# Nanobody design against an unannotated Actinomycetes protein

The target is an unannotated protein from Actinomycetes, or possibly one domain of it.

Target sequence: MTWPRVDGMRSLELGSPGEMRARLNGLVIEGRKRATAGLVEEYEQEGEAFEHVGERLVLLHDDGTPAGTVEVTSVELTTFGEVPWEFAQSEGEGHRDLEHWREGHRRFWASEGREVHDDTSLLMIGIRYVG

Starting nanobody, numbered sequentially along the chain: EVQLVESGGGLVQAGGSLRLSCAASGFTFRDVQMTWYRQAPGKEREWVAAITRGGSLLYADSVKGRFTISRDNSKNTVYLQMNSLKPEDTAVYYCNVYTLGSDGRAAEYWGQGTQVTVSS

Backbone model:
């Protein structure tokens, strides 16, 4: 199963639908959120290749309409336990420290039925709003 | 200038082994992520194995237990040992790095690739 495409661009659906997604989309549009992370297992289960540097992605609202376009600025594999504080800061979500980031993301992925451990593979993706 | 040169590909029977090498130059090799990708005819390029900046070794599900990635910093070389090869491993194999180029800007760099063909 592949993720939706809009005008030939792969979609980017941030966070949970509703208020969280609207807030995260807003942070991207404002230039404050400059990164996001995905679980490698999700890419593999969906049959999706990783994003690549220079790829354009369409940011989506809950109803599937475009909220704007981002460009991928970096792609890096890591483990949950290796995520550096500088990446957590680049996500622009206001976490106080790395443990706050970890607790929030552990909870988020658990809400989607996915358990994460320190050795869980992640894809760290840099993004930049382009309009 | 950043350069990546893959070698070690060839024709091998199913069940066989190959060792790929990726010689790197033009950037500080230590402490960067190095990744092997592959692309079979008619398919999108897919990741195979990586060494993270923290030194963790990651593998795609399709190759776990059969492939081993390693690095020799003294030779600026990353390797992919491929054992128990299957026909579905047939692809062009590429190494990849994201690092600063000579112009001081970060970019993604690829080698030219090396062909691996596994016959049944």
């Amino acid at each position: 199963m592949t993720w939706p495409r809009v005008d030939g661009m792969r979609s980017l659906e941030l966070g949970s639908p509703g208020e969280m997604r609207a807030r995260l989309n807003g942070l991207v549009i404002e230039g404050r959120k400059r990164a996001t992370a995905g679980l490698v297992e999700e890419y593999e289960q969906e049959g999706e290749a990783f994003e690549h540097v220079g790829e354009r992605l369409v940011l989506l609202h809950d109803d599937g309409t475009p909220a704007g376009t981002v460009e991928v600025t970096s792609v890096e594999l890591t483990t949950f336990g290796e995520v550096p504080w500088e990446f957590a800061q680049s996500e622009g979500e206001g976490h106080r420290d790395l443990e706050h980031w970890r607790e929030g993301h552990r909870r988020f992925w658990a809400s989607e039925g996915r358990e994460v451990h320190d050795d869980t593979s992640l894809l760290m993706i840099g993004i930049r709003y382009v309009g | 200038e950043v350069q990546l040169v893959e070698s070690g590909g060839g024709l091998v029977q199913a069940g066989g082994s190959l060792r790929l090498s990726c010689a790197a130059s033009g950037f500080t090799f230590r402490d960067v992520q190095m990744t092997w990708y592959r692309q079979a005819p008619g398919k999108e390029r897919e990741w195979v194995a990586a060494i993270t900046r923290g030194g963790s070794l990651l593998y795609a599900d399709s190759v776990k237990g059969r492939f081993t990635i390693s690095r020799d910093n003294s030779k600026n070389t990353v390797y992919l040992q491929m054992n128990s090869l299957k026909p579905e491993d047939t692809a062009v194999y590429y190494c990849n790095v994201y690092t600063l180029g000579s112009d001081g800007r970060a970019a993604e760099y690829w080698g030219q690739g090396t062909q691996v063909t596994v016959s049944s």

All structures and effects described here come from a prediction model, not from measurement, and real binding may differ.

## Candidate 1: Arg53Ser/Tyr98Phe

In this binder, Arg53Ser/Tyr98Phe is predicted to reduce binding sharply. No reliable pose emerges. Originally, Arg53 in CDR2 forms a salt bridge with target Glu76, and Tyr98 in CDR3 hydrogen-bonds to the backbone of target Thr73. Serine lacks the charge and phenylalanine the hydroxyl, so either could be responsible. The starting design stays the running best.

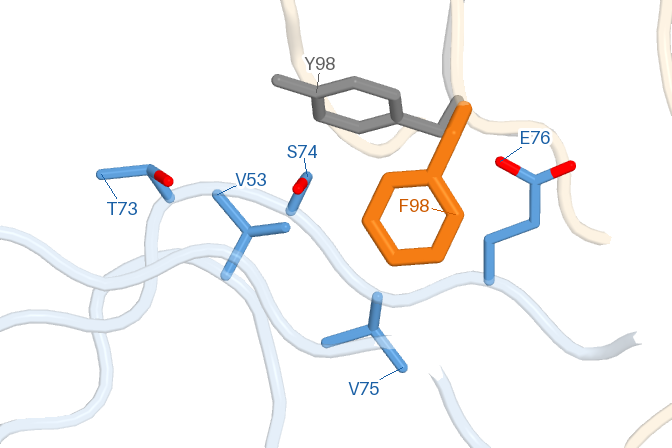
Tyr98Phe overlaid on the earlier pose near target Val53 and Thr73 to Glu76, with the old side chain gray, the new one orange and target residues blue. Each close-up shows one of several predicted models, with close polar atoms joined by dashes; the text counts only contacts that most of the models share.

## Candidate 2: Asp31Leu/Tyr98Pro/Ala107Pro

Should Asp31Leu/Tyr98Pro/Ala107Pro be adopted, the target is expected to be held more tightly. Tyr98's contacts with target Val53, Thr73 and Ser74 give way to Pro98 resting against Glu76, so its hydrogen bond is dispensable here. Binder positions 31 (CDR1) and 107 (CDR3) make no lasting contact before or after. The prolines may stiffen CDR3 in a useful shape. All three changes enter the running best.

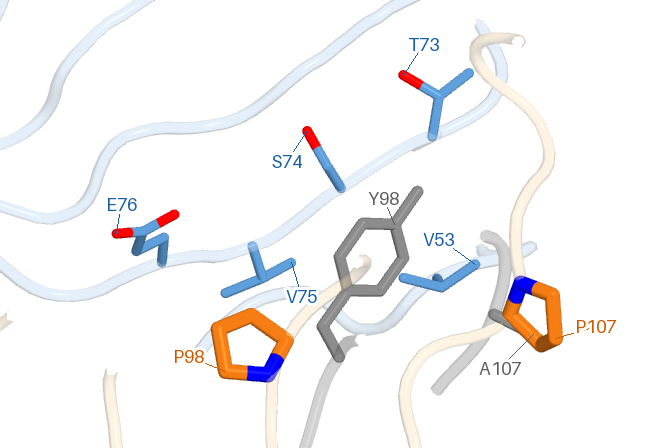
Tyr98Pro and Ala107Pro with target Val53 and Thr73 to Glu76.

## Candidate 3: Ser56Gln/Leu58Phe

For the Ser56Gln/Leu58Phe variant, predicted affinity falls steeply. The model cannot place it with confidence. In the running best, CDR2's Ser56 hydrogen-bonds to target Glu82, while Leu58 lies against target Leu77 and Thr78. Both replacements are larger and may not fit there. Neither is kept.

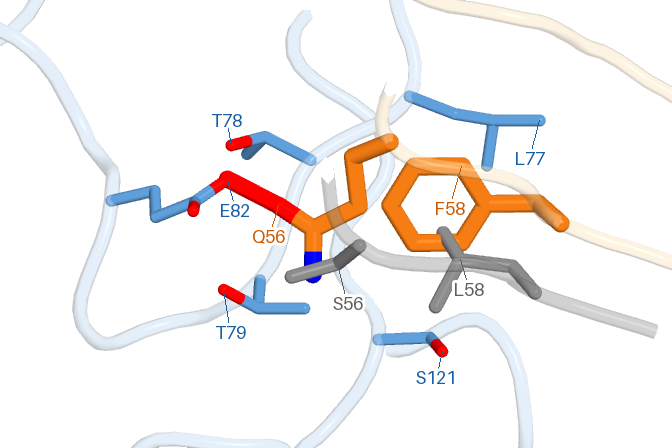
Leu58Phe and Ser56Gln beside target Leu77, Thr78 and Glu82.

## Candidate 4: Arg53His/Leu58Asn

The computed verdict on Arg53His/Leu58Asn is a large loss. The binding pose becomes uncertain. Histidine is shorter than arginine and mostly neutral, a poor partner for target Glu76, while asparagine offers a polar amide to the hydrophobic target Leu77. The pair is discarded.

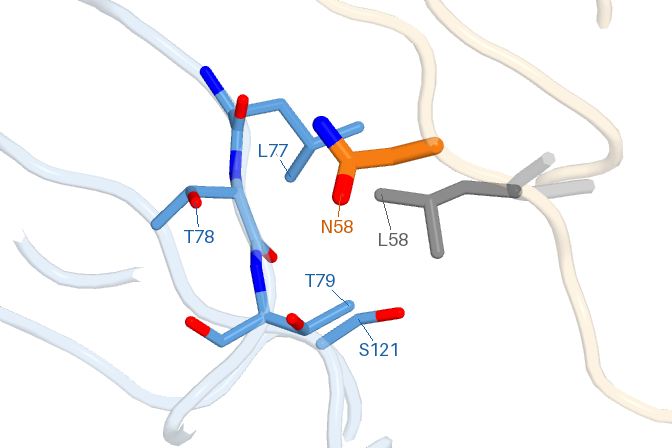
Leu58Asn near target Leu77, Thr78, Thr79 and Ser121.

## Candidate 5: Arg53Lys/Gly54Glu

In the computational screen, Arg53Lys/Gly54Glu is predicted to weaken binding greatly. No dependable complex results. Lysine keeps the charge that pairs with target Glu76, though not arginine's geometry. Binder Gly54 only grazes target Glu82, and a glutamate there could be repelled, so lysine cannot be judged separately. The running best stands.

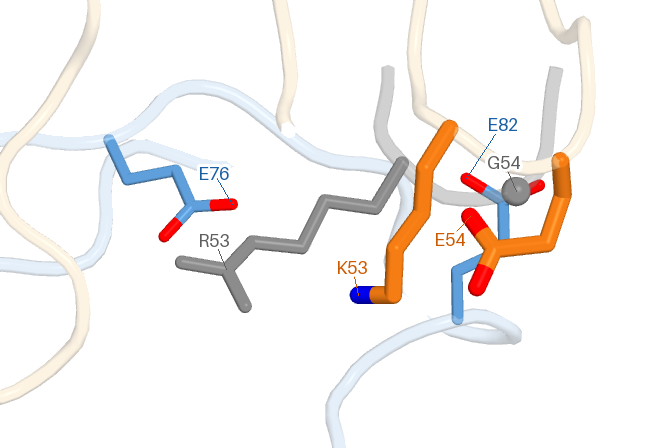
Arg53Lys and Gly54Glu with target Glu76 and Glu82.

## Candidate 6: Gln33Phe/Leu58Tyr

When Gln33Phe/Leu58Tyr is introduced, the modelled complex is far weaker. Its arrangement is also unclear. Gln33 in CDR1 normally sits against target Glu76 and Leu77 and hydrogen-bonds to the latter's backbone, which a phenylalanine side chain cannot do. Tyrosine may also crowd binder Leu58's site. Both are dropped.

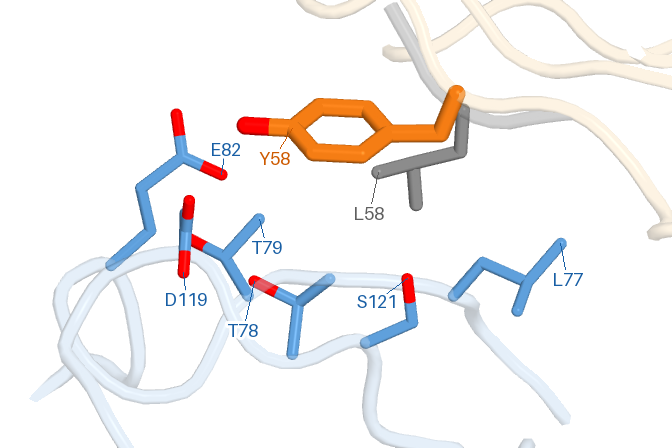
Leu58Tyr superimposed on the earlier pose, near target Leu77, Thr78 and Ser121.

## Candidate 7: Thr52His/Glu108Arg

In this binder, Thr52His/Glu108Arg is expected to cut binding severely. No convincing pose is found. CDR2's Thr52 both contacts target Thr78 and hydrogen-bonds to Glu82, a dual role that a bulkier ring may not manage. The other change reverses the charge where CDR3 meets target Val53. Neither is carried forward.

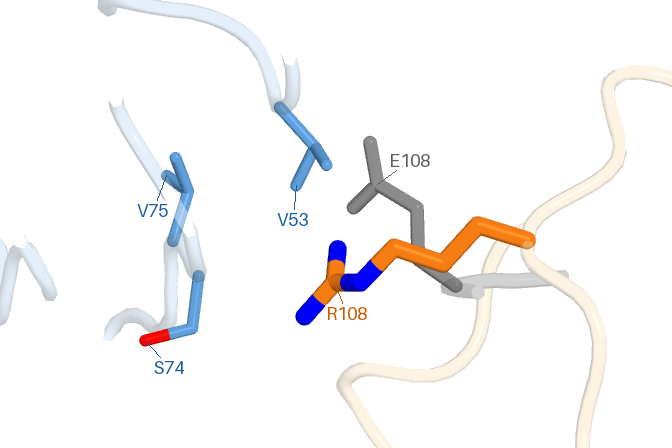
Glu108Arg laid onto the earlier pose beside target Val53, Ser74 and Val75.

## Candidate 8: Ala50Val/Arg53Trp/Arg105Ser

With Ala50Val/Arg53Trp/Arg105Ser, the predicted hold on the target is much weaker. The pose is again unresolved. In the running best, Ala50 in CDR2 just brushes target Leu77, and Arg105 in CDR3 has no stable partner. Tryptophan cannot form a salt bridge with target Glu76, making it the likeliest suspect. The set is rejected.

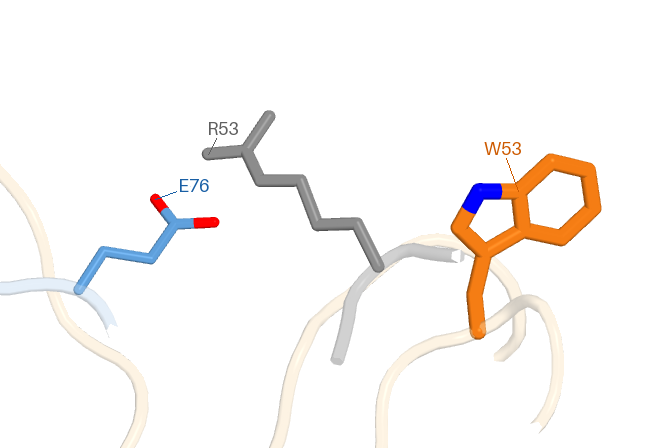
Arg53Trp overlaid on the earlier pose next to target Glu76.

## Candidate 9: Thr35Pro/Gly104Asn

For the Thr35Pro/Gly104Asn variant, computed affinity holds roughly steady. Binder position 35 skims target Leu77 either way, and CDR3 position 104 loses a faint touch on target Thr73. Binder Ala50 and Arg105 gain packing against target Leu77 and Arg128 respectively, while binder Gln33 and Pro98 lose theirs against Glu76. These shifts may cancel out. The running best is unchanged.

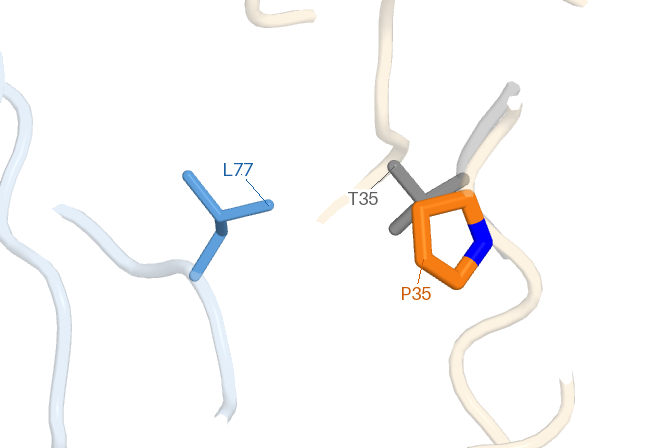
Thr35Pro beside target Leu77.

## Candidate 10: Gly54Ser/Leu58Ile/Glu108Ser

Gly54Ser/Leu58Ile/Glu108Ser comes out as a heavy predicted loss. It yields no trustworthy pose. Isoleucine stays hydrophobic, but its branching may fit target Leu77 and Thr78 less well. The serines add bulk near target Glu82 and shorten the side chain that reaches target Val53. The effects cannot be separated, and none of the changes is kept.

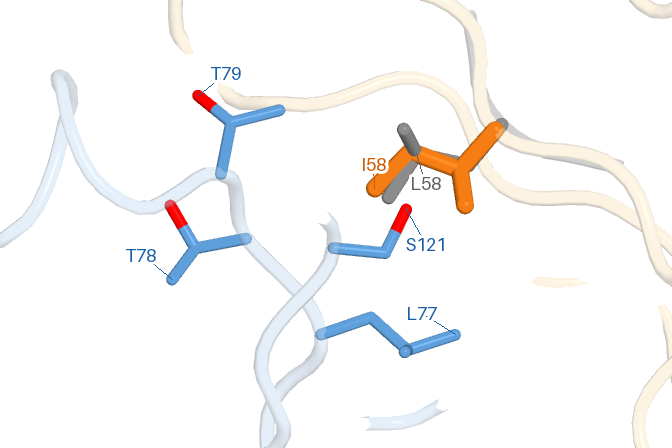
Leu58Ile near target Leu77, Thr78, Thr79 and Ser121.

## Candidate 11: Leu31Asp/Thr99Ser

In the screen, Leu31Asp/Thr99Ser is predicted to strengthen binding. The restored Asp31 still has no steady partner. In CDR3, Thr99 lightly touches target Thr73 and Ser74, and Ser99 adds glancing contacts with Val53 and Glu76. Binder Arg53 stops packing against Glu76 but retains the salt bridge. Removing a methyl group may let the loop settle better, though such faint contacts do not fully explain the gain. This becomes the running best.

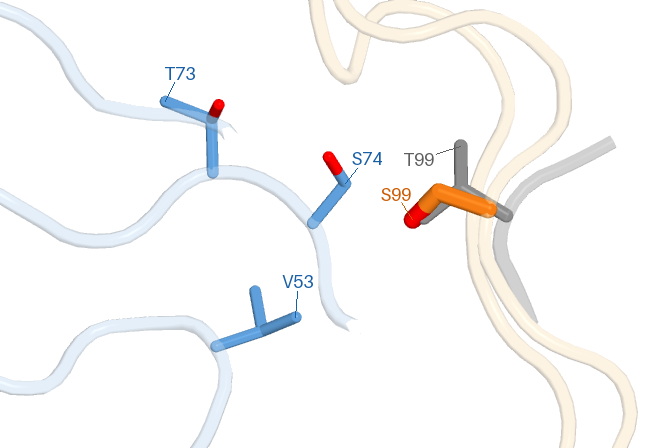
Thr99Ser with target Val53, Thr73 and Ser74.

## Candidate 12: Ser56His/Leu58Thr/Ser99Gln

Once Ser56His/Leu58Thr/Ser99Gln is introduced, the complex is expected to be much weaker. The model settles on no clear pose. Histidine may disrupt the hydrogen bond to target Glu82, threonine offers target Leu77 less hydrophobic surface, and glutamine enlarges a small CDR3 residue close to the target. All three are set aside.

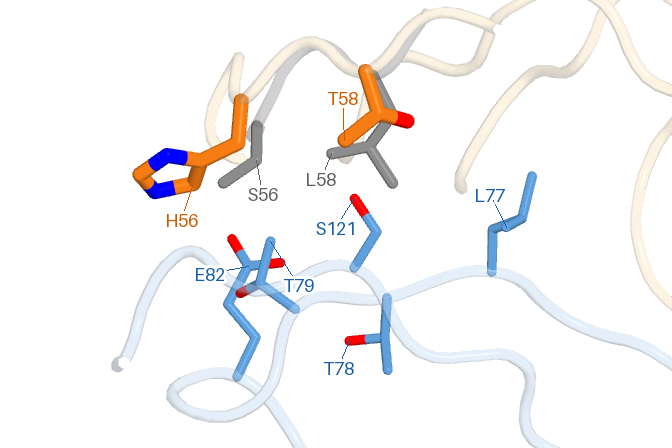
Leu58Thr and Ser56His superimposed on the earlier pose near target Leu77, Thr78 and Glu82.

## Candidate 13: Pro98Tyr/Ser99Thr

In this binder, Pro98Tyr/Ser99Thr lowers predicted binding. Pro98's contact with target Glu76 is replaced by Tyr98 packing against Val75 and hydrogen-bonding to its backbone, while Thr99 loses serine's light contacts. Binder Arg53 and Leu58 gain packing on target Glu76 and Ser121 respectively. Since Pro107 remains, this reversion supports the Pro98 and Ser99 pair, perhaps because loop shape matters more than added contacts. The running best keeps both.

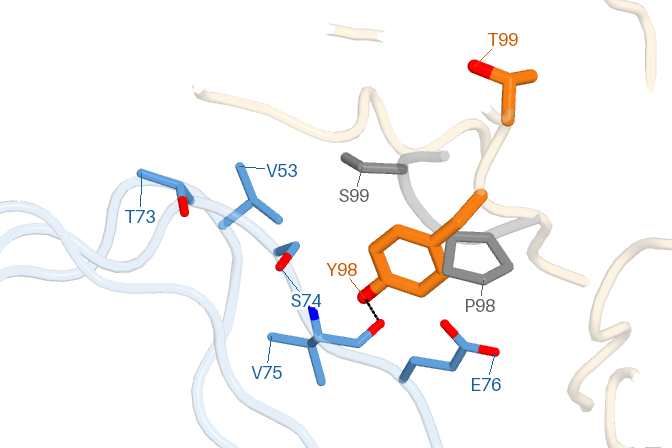
Pro98Tyr and Ser99Thr with target Val53 and Thr73 to Glu76.

## Candidate 14: Thr35Ala/Arg53His/Gly54His

Should Thr35Ala/Arg53His/Gly54His be adopted, the modelled grip on the target loosens drastically. His53 has no steady contact, so the salt bridge to target Glu76 is gone. Ala35 loses a slight touch on target Leu77, and binder Thr52 no longer packs against target Thr78. New packing by His54 on target Glu82 and binder Ala50 on Leu77 apparently cannot compensate. Nothing is retained.

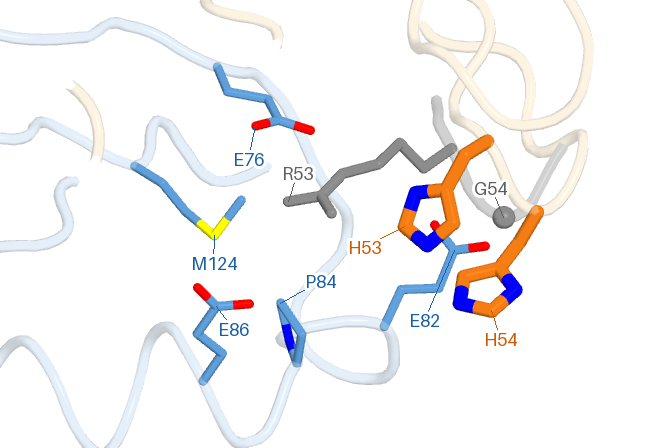
Arg53His and Gly54His near target Glu76, Glu82 and Pro84.

## Candidate 15: Gln33Phe/Leu58Asn/Gly104Gln

For the Gln33Phe/Leu58Asn/Gly104Gln variant, predicted affinity declines sharply. The nanobody takes a different pose. Phe33 contacts target Phe50 and Val75 to Leu77 but lacks glutamine's backbone hydrogen bond. Asn58 trades packing on target Leu77 and Thr78 for a hydrogen bond to Ser121. Position 104 moves from brushing target Thr73 and Ser74 to engaging Glu55 and Arg56. These contacts seem a poor substitute for the original fit, and the running best stays.

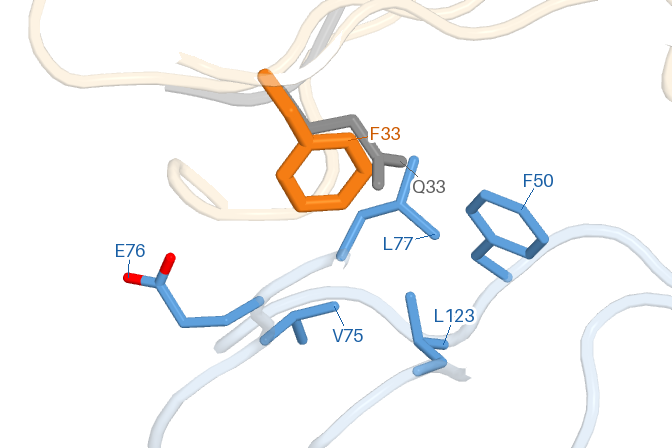
Gln33Phe near target Phe50, Val75, Glu76 and Leu77, with the old binder laid onto the new pose.

## Candidate 16: Pro98Tyr/Ser99Thr/Glu108Asp

The predicted verdict on Pro98Tyr/Ser99Thr/Glu108Asp is a loss. Tyr98 extends proline's contact with target Glu76 to Ser74 and Val75, Thr99 has no stable contact, and binder Arg53 regains packing on Glu76. Asp108 meets target Val53 just as glutamate does. The result resembles candidate 13, suggesting that the shared reversions are responsible. These changes are not adopted.

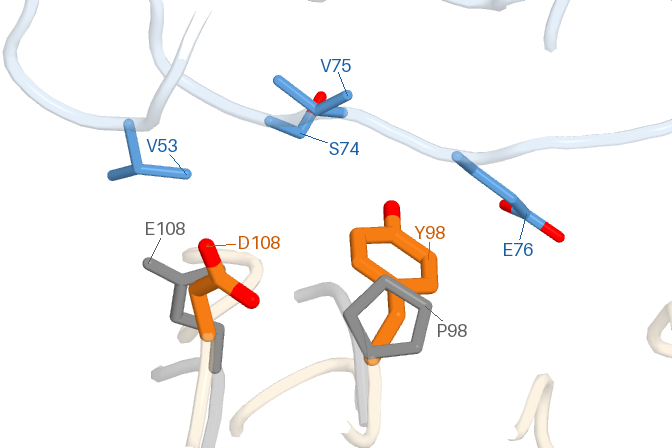
Pro98Tyr and Glu108Asp with target Val53, Ser74, Val75 and Glu76.

## The final design and what the target wants

Candidate 11 is the best overall. It differs from the start by Tyr98Pro/Thr99Ser/Ala107Pro, has a confidently modelled interface and is predicted to bind far better.

Final sequence: EVQLVESGGGLVQAGGSLRLSCAASGFTFRDVQMTWYRQAPGKEREWVAAITRGGSLLYADSVKGRFTISRDNSKNTVYLQMNSLKPEDTAVYYCNVPSLGSDGRAPEYWGQGTQVTVSS

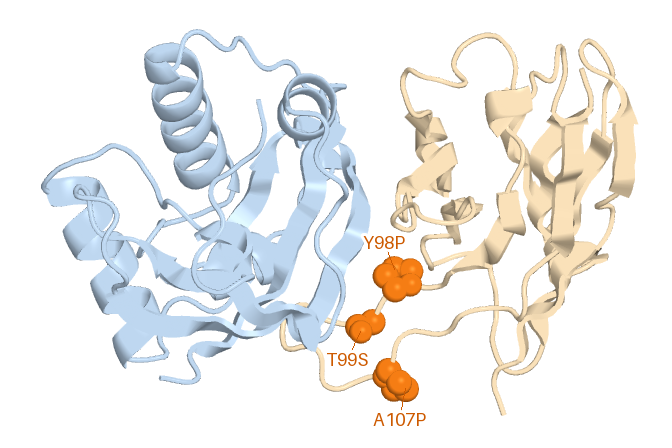
The whole final complex, with the target pale blue, the binder pale orange and the side chains that differ from the start as orange spheres.

The predictions favor preserving how CDR1 and CDR2 meet the target strand at Glu76 to Thr78 and the helix residue Glu82. That means Gln33 for the backbone hydrogen bond to target Leu77, Arg53 for the salt bridge to Glu76, the small hydroxyl side chains of Thr52 and Ser56 for Glu82, and hydrophobic Leu58 against Leu77 and Thr78. Every candidate altering one of these fares far worse, although always with other changes present.

In the binder's framework, which goes untested, aromatic Trp47 covers target Val40, Phe50 and Leu77, and Glu44 meets target Ala49. Binder Asp61 makes a backbone hydrogen bond with the target's own Glu44, despite their like charges.

In CDR3, the predictions favor compact Pro98 and Ser99 over tyrosine and threonine, with Glu108 against target Val53. Pro107 comes along without separate evidence of benefit. They argue against losing Arg53, adding bulk or negative charge near target Glu82, or replacing Leu58, and they give no reason to prefer a side chain just because it touches more of the target.